Side-chain substitutions in a minibinder against a DUF1330 domain-containing protein

The target was a DUF1330 domain-containing protein, taken as this sequence: MPKGYIIVRMTVTDPDTYKDYAAMASEAMRRYGCKPLVRGGRCEALEGEGRPRNVVLEFESYEAARSYYFSPEYQAAVAKRRPAGIGEVVLVEGVD

The starting binder had this sequence: MEELREEAERRFRELLREMAESADEDKKNLLISLFDVLIWWVVGEEYGDEEAEQDVIDFFEEYSDDENVREIAEIYAEDREDFLEIVRKVYNQ

Backbone model:
């Protein structure tokens, strides 16, 4: 069964507000189950502009990842994420 | 005991402030990554995730060339339980 992935690319502009988002998002990640594969690790923009912070979360399925994103818990965290920075969030299905 | 914890907390908060106020964008991004790993550890303790602390240790090792990270790692190393409580206080407020 293919895994599901949430990929976040972000430029953080307010670290203190980001801290609040991170705490709320971590609780949601635990509740809905995921494996953090990348959490702001070293990165290099090889083509294009890129963003300095990249996150990859692995879920048991596309639907599990989708449920996390639309959960009340994560959506409450989004209210903190949006003023903390600028970025993109995508949901994608893996292989196999 | 309580005095040492208060002193460690004060130093931890100052180290975080120095990172946040740095003109170096890499230093600010490092601060963000530090928040993530420490918060994941603190929350993970409530879920019995014994591997989350290893991520903290790995972070300290990977970024040991940064003086602020090195000093924070020393606070952790002196008293792991005190540091856990300090992190809880800082990030839950």
């Amino acid at each position: 069964m293919p895994k599901g992935y949430i990929i976040v690319r972000m430029t953080v502009t307010d670290p203190d507000t980001y801290k609040d988002y991170a705490a709320m998002a971590s609780e949601a990640m635990r509740r809905y189950g995921c494996k953090p594969l990348v959490r702001g690790g070293r990165c290099e923009a090889l083509e294009g502009e890129g963003r300095p912070r990249n996150v990859v979360l692995e879920f048991e399925s596309y639907e599990a990842a989708r449920s996390y994103y639309f959960s009340p818990e994560y959506q409450a965290a989004v209210a903190k994420r949006r003023p903390a920075g600028i970025g993109e969030v995508v949901l994608v299905e893996g292989v196999d | 005991m309580e005095e040492l914890r208060e002193e460690a907390e004060r130093r931890f908060r100052e180290l975080l402030r120095e990172m946040a106020e740095s003109a170096d964008e890499d230093k600010k991004n490092l601060l963000i990554s530090l928040f993530d790993v420490l918060i994941w550890w603190v929350v993970g303790e409530e879920y019995g995730d014994e591997e989350a602390e290893q991520d903290v240790i790995d972070f300290f090792e990977e970024y040991s060339d940064d003086e602020n990270v090195r000093e924070i790692a020393e606070i952790y190393a002196e008293d792991r339980e005190d540091f856990l409580e300090i992190v809880r206080k800082v990030y839950n407020q």

All structures and binding outcomes described here were predictions, with no experimental measurement behind them.

1. The predicted effect of Trp40Gln was a large drop in target engagement relative to the parent, here the starting binder. Trp40, on the binder's second helix, had rested against target Ser26, Met29, Arg30, Pro36 and Arg39, with a backbone hydrogen bond to Arg30. The mutant could not be placed reliably on the target. Glutamine, smaller and more polar, probably could not cover the surface spanned by the indole ring.

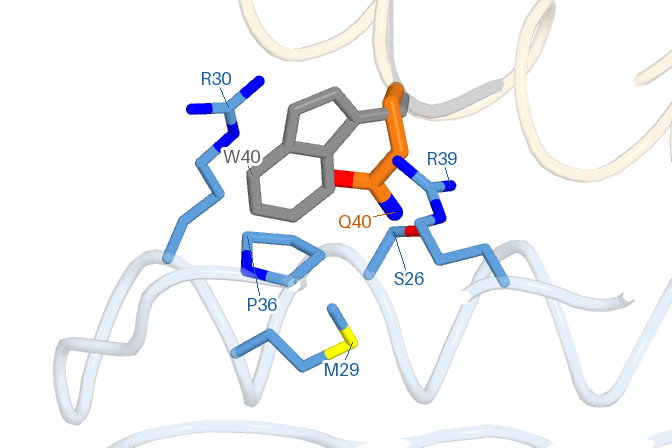
Trp40Gln laid onto the parent's pose, with the old side chain in gray, the new one in orange, and target Ser26, Met29, Arg30, Pro36 and Arg39 in blue. Throughout, dashed lines are the polar contacts of just the one model drawn; the description keeps to bonds found in a majority of the models.

2. Modelled binding strength for the Val43Ala mutant was lower than for the parent. Binder Val43, a helical turn beyond Trp40, had touched Ser26, Glu27 and Arg30 on a target helix. No dependable complex emerged with alanine, which suggested that the branched side chain filled space between the helices that a methyl group left empty.

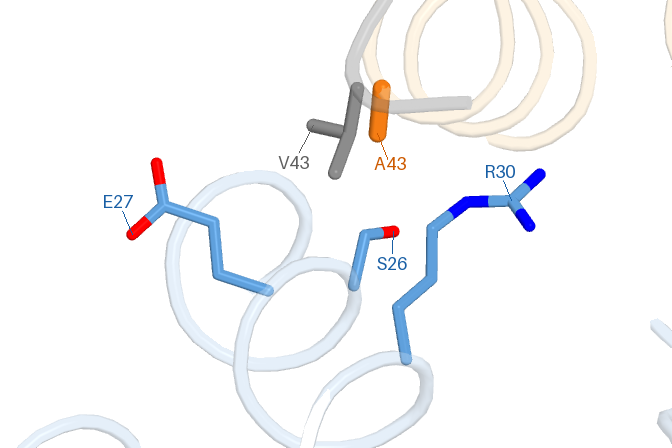
Val43Ala beside target Ser26, Glu27 and Arg30.

3. Carrying Glu46Asn, the binder was expected to be weaker than the parent. Glu46, also on the second helix, had lain near target Glu27, so a neutral amide might have relieved repulsion between like charges. Instead the binding mode became uncertain, a result the contacts did not explain.

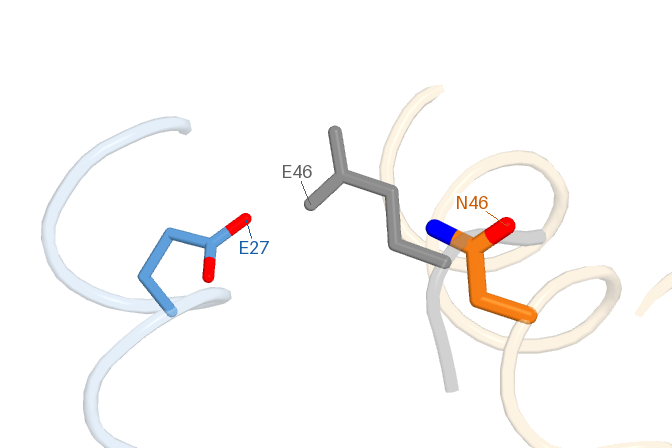
Glu46Asn near target Glu27.

4. Ala52Leu, in the binder's third helix, reduced computed target engagement relative to the parent. Alanine had only grazed target Arg30, and the mutant had no well-defined bound arrangement. Leucine may have been a poor fit for the available space, although so faint a contact offered little evidence.

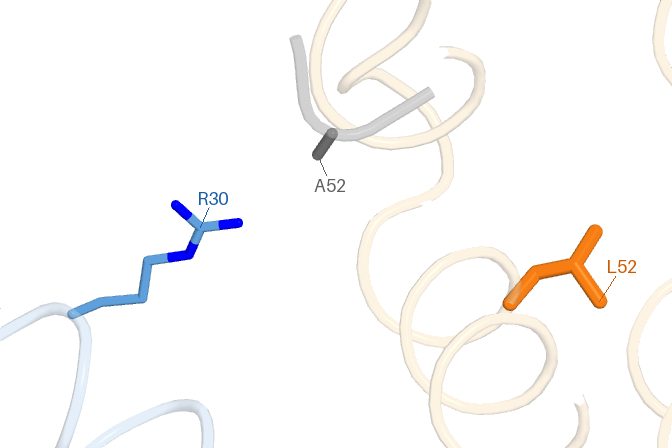
Ala52Leu laid onto the parent's pose, with target Arg30.

5. Predicted binding for the Gln93Met mutant was weaker than for the parent. Gln93, at the binder's C-terminus, had made only marginal contact with target Lys19. With a nonpolar thioether replacing the amide, the complex could not be modelled with confidence. The contacts gave no clear reason why such a peripheral residue mattered.

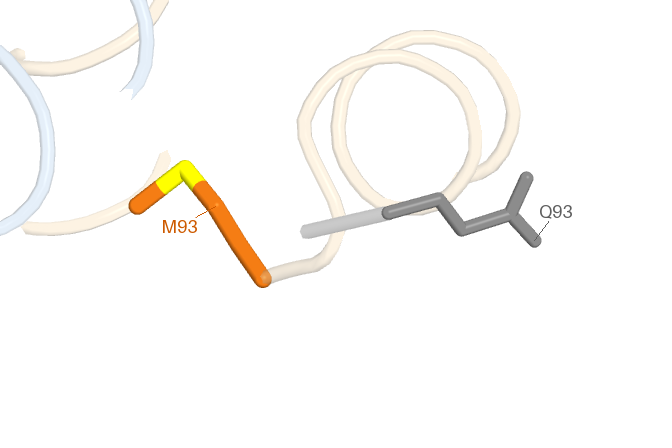
Gln93Met laid onto the parent's pose, with no target residue close enough to be drawn.

6. With Tyr47Lys, the binder was predicted to hold the target about as well as the parent did. Tyr47, late in the second helix, had leaned on target Arg30. Lysine kept that contact and added a salt bridge to target Glu27, while binder Val43 lost touch with target Ser26. The gain and loss may have cancelled, and exposed ion pairs often contribute little because water competes for both charges. The substitution was not carried forward.

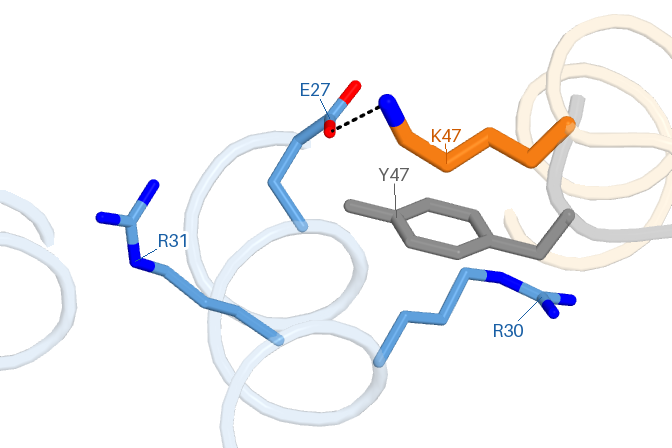
Tyr47Lys with target Glu27, Arg30 and Arg31.

7. The computed effect of Ser33Asp was improved target engagement relative to the parent. Ser33, on the second helix, had hydrogen-bonded to target Arg53 and to the backbone of target Gly40. Aspartate lay against Gly40, hydrogen-bonded to the backbone of neighbouring Gly41 and formed a salt bridge with Arg53. A carboxylate plausibly suited this site because it could both accept a backbone hydrogen bond and pair with the arginine's charge. Although binder Val43 lost contact with target Arg30, this mutant became the parent.

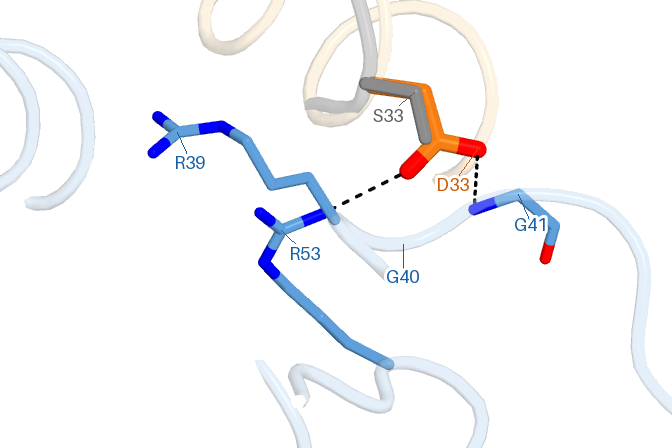
Ser33Asp among target Arg39, Gly40, Gly41 and Arg53.

8. Modelled binding strength for the Phe35Glu mutant was far lower than for the parent. Phe35, on the second helix, had lain against target Lys19. Glutamate could in principle have paired with that lysine, but no trustworthy complex was obtained. The lysine's hydrocarbon stem probably mattered more here than its charged tip, serving as a surface for the aromatic ring.

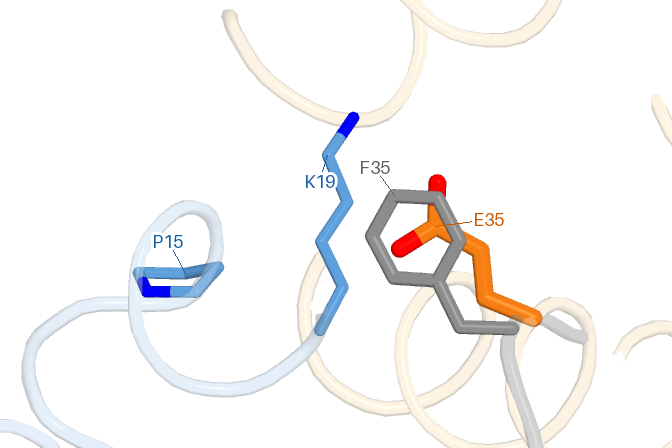
Phe35Glu beside target Pro15 and Lys19.

9. Carrying Ile32Ala, the binder was expected to be stronger than the parent. Ile32, on the second helix, had nestled among target Val12, Tyr18 and Arg53, and alanine reached the same residues. Binder Lys28 now touched target Pro15, and binder Asn29 met target Val12 and hydrogen-bonded to its backbone, although binder Val43 parted from target Ser26. The smaller side chain apparently let this end of the helix settle closer. This mutant, which retained Asp33, became the parent.

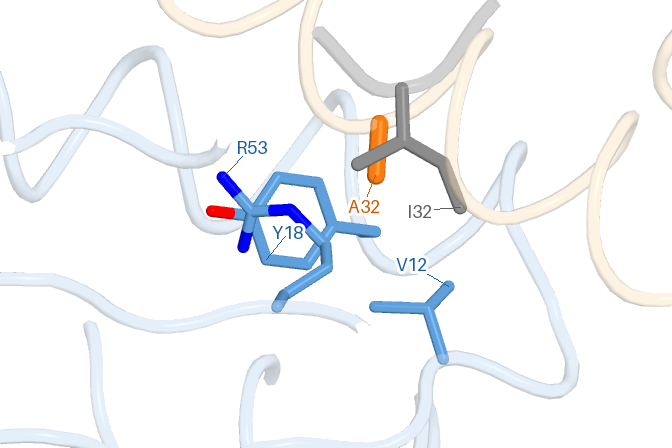
Ile32Ala among target Val12, Tyr18 and Arg53.

10. Ala52Gly sharply reduced predicted target engagement relative to the parent. The alanine had merely brushed target Arg30, yet without its methyl group the binder had no reliable placement. Glycine favors helices much less than alanine and may have loosened the third helix. Together with the leucine mutant, this suggested a need for a small, helix-forming residue.

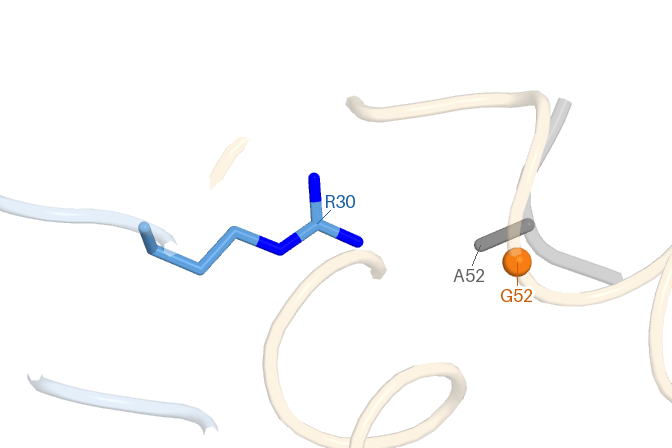
Ala52Gly laid onto the parent's pose, with target Arg30.

11. Computed binding for the Ala32Asp mutant was much weaker than for the parent. Binder Ala32 had fitted against target Val12, Tyr18 and Arg53, whereas aspartate left the bound arrangement unresolved. Despite the nearby arginine, stripping water from a carboxylate beside a valine and an aromatic ring was probably too costly. The position appeared to suit a side chain both small and nonpolar.

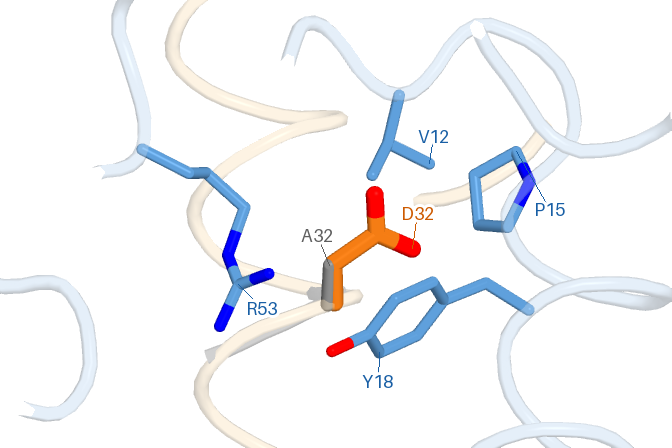
Ala32Asp laid onto the parent's pose, with target Val12, Pro15, Tyr18 and Arg53.

12. With Phe35Leu, the binder was predicted to be far weaker than the parent. In this parent, Phe35 covered target Pro15 as well as Lys19. Leucine preserved the nonpolar character but gave no convincing complex. Since glutamate had also fared badly, the reach and flat face of the ring seemed to matter beyond hydrophobicity alone.

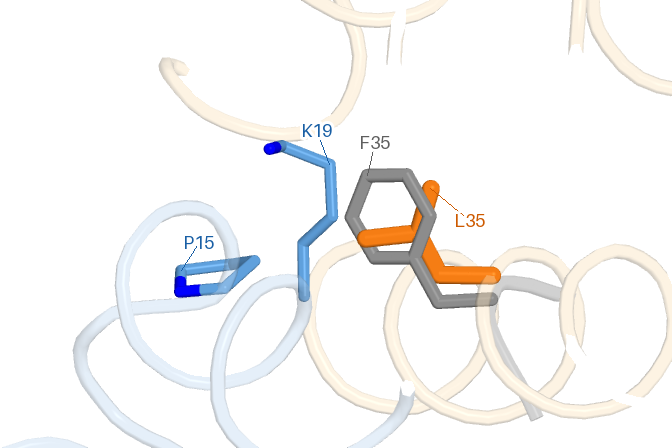
Phe35Leu laid onto the parent's pose, with target Pro15 and Lys19.

13. The modelled effect of Val43Phe was a steep fall in target engagement relative to the parent. Binder Val43 had sat against target Glu27 and, in this parent, once more against Arg30. The mutant's position on the target was uncertain, perhaps because the ring held the helices apart. As alanine had also lost ground, an intermediate size seemed to fit best.

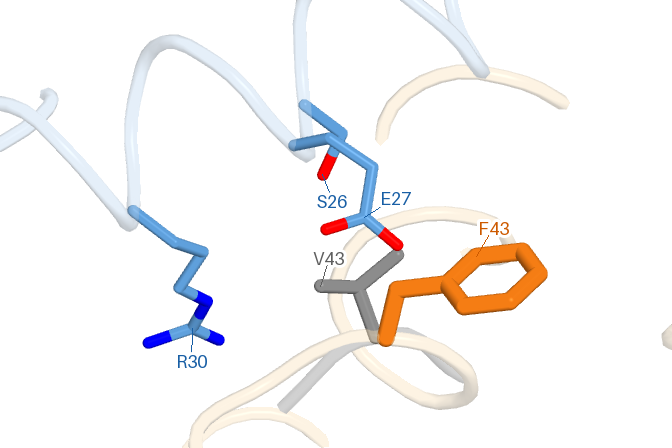
Val43Phe laid onto the parent's pose, with target Ser26, Glu27 and Arg30.

14. Predicted binding strength for the Asp49Glu mutant was far below that of the parent. Asp49, in the loop after the second helix, had both touched target Arg30 and formed a salt bridge with it. Glutamate stayed in contact but lost the salt bridge, and farther along the interface binder Asn29 and Ala32 separated from target Arg53. The charge was unchanged, so the extra methylene probably misplaced the carboxylate and shifted the binder.

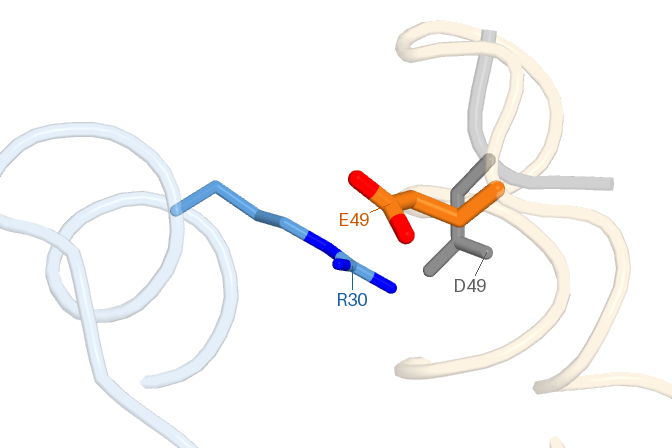
Asp49Glu beside target Arg30.

15. Carrying Asp36Gln, the binder was expected to be much weaker than the parent. Asp36, midway along the second helix, had hydrogen-bonded to target Tyr18, pressed against Tyr18 and Arg39, and formed a salt bridge with target Arg53. Glutamine yielded no secure binding mode. A longer, neutral amide could not supply the ion pair and may also have spoiled the hydrogen-bond geometry, but this mutant did not separate charge from length.

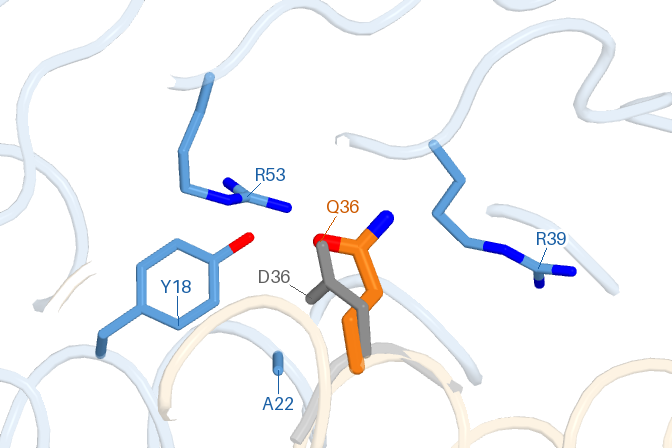
Asp36Gln laid onto the parent's pose, with target Tyr18, Ala22, Arg39 and Arg53.

16. Asp49Lys greatly reduced computed target engagement relative to the parent. The substitution put a positive charge where the binder's loop aspartate had paired with target Arg30, and no reliable complex resulted. Repulsion was a likely contributor, although the glutamate mutant suggested that losing the short, well-placed carboxylate was already costly.

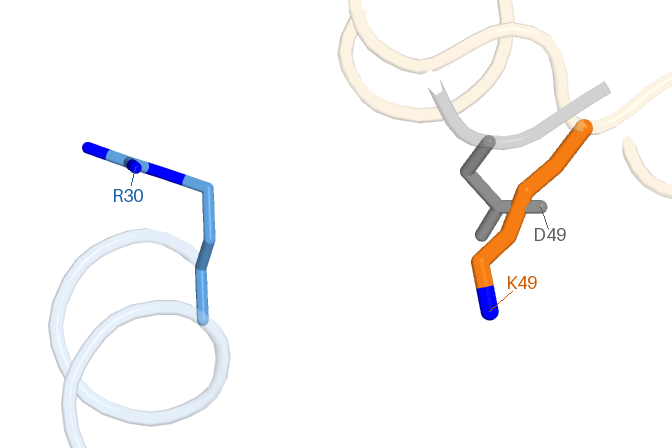
Asp49Lys beside target Arg30.

17. Modelled binding strength for the Ile39Ala mutant was far higher than for the parent. Ile39, on the second helix, had contacted target Ala22, Ala23 and Ser26, whereas alanine touched only Ala22. However, binder Trp40 gained a backbone hydrogen bond to target Ser26, binder Val43 regained contact with that serine, and binder Tyr47 hydrogen-bonded to target Glu27. Facing a shallow patch of small residues, isoleucine had probably acted as a spacer, and trimming it let the helices draw together. The substitution was kept.

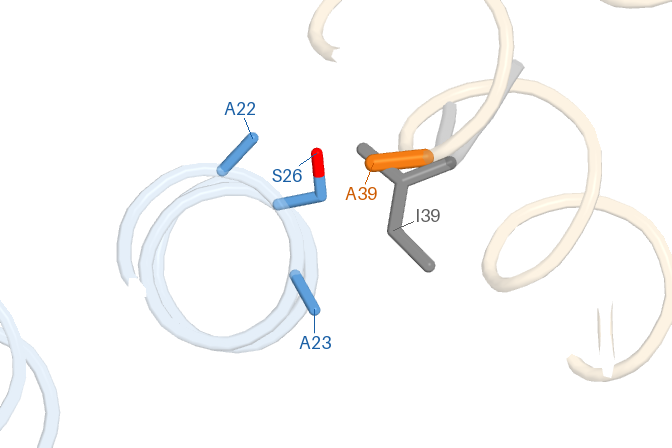
Ile39Ala opposite target Ala22, Ala23 and Ser26.

The best design of the series combined Ile32Ala, Ser33Asp and Ile39Ala and was predicted to bind far better than the starting binder. Its sequence was: MEELREEAERRFRELLREMAESADEDKKNLLADLFDVLAWWVVGEEYGDEEAEQDVIDFFEEYSDDENVREIAEIYAEDREDFLEIVRKVYNQ

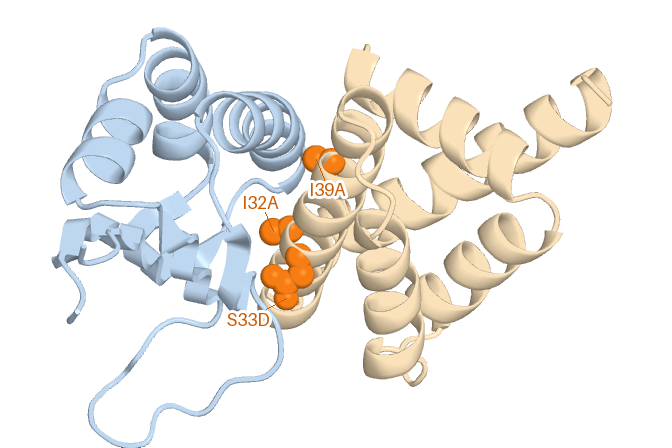
The whole final complex, with the target in pale blue, the binder in pale orange and the side chains that differ from the start as orange spheres.

In the confidently modelled final complex, the binder's second helix carried most of the interface. The third helix added a salt bridge from Asp55 to target Arg39 and a hydrogen bond from Tyr63 to the backbone of target Arg42, while Val90 and Tyr91 of the fifth helix met target Lys19. These supporting positions were not varied.

The predictions favored aromatic rings at binder positions 35 and 40: phenylalanine over target Pro15 and Lys19, and tryptophan against target Met29, Arg30, Pro36 and Arg39. They also favored short acidic side chains facing the target's arginines, with aspartate at binder positions 33 and 36 for Arg53 and at 49 for Arg30. Elsewhere, size appeared decisive. Alanine was preferred at binder positions 32, 39 and 52, and valine at 43, while position 47 accepted either tyrosine or lysine in the starting binder.

The predictions argued against extra bulk at binder positions 32, 39, 43 and 52, carboxylates at 32 and 35, alanine at 43, glycine at 52 and loss of the ring at 35 or 40. They also disfavored glutamine at 36 and a longer or oppositely charged side chain at 49, and for unclear reasons preferred Glu46 and Gln93 to the replacements tried. Overall, they favored a helix lying close against the target, with small residues leaving room for its aromatic rings and aspartates to reach their partners.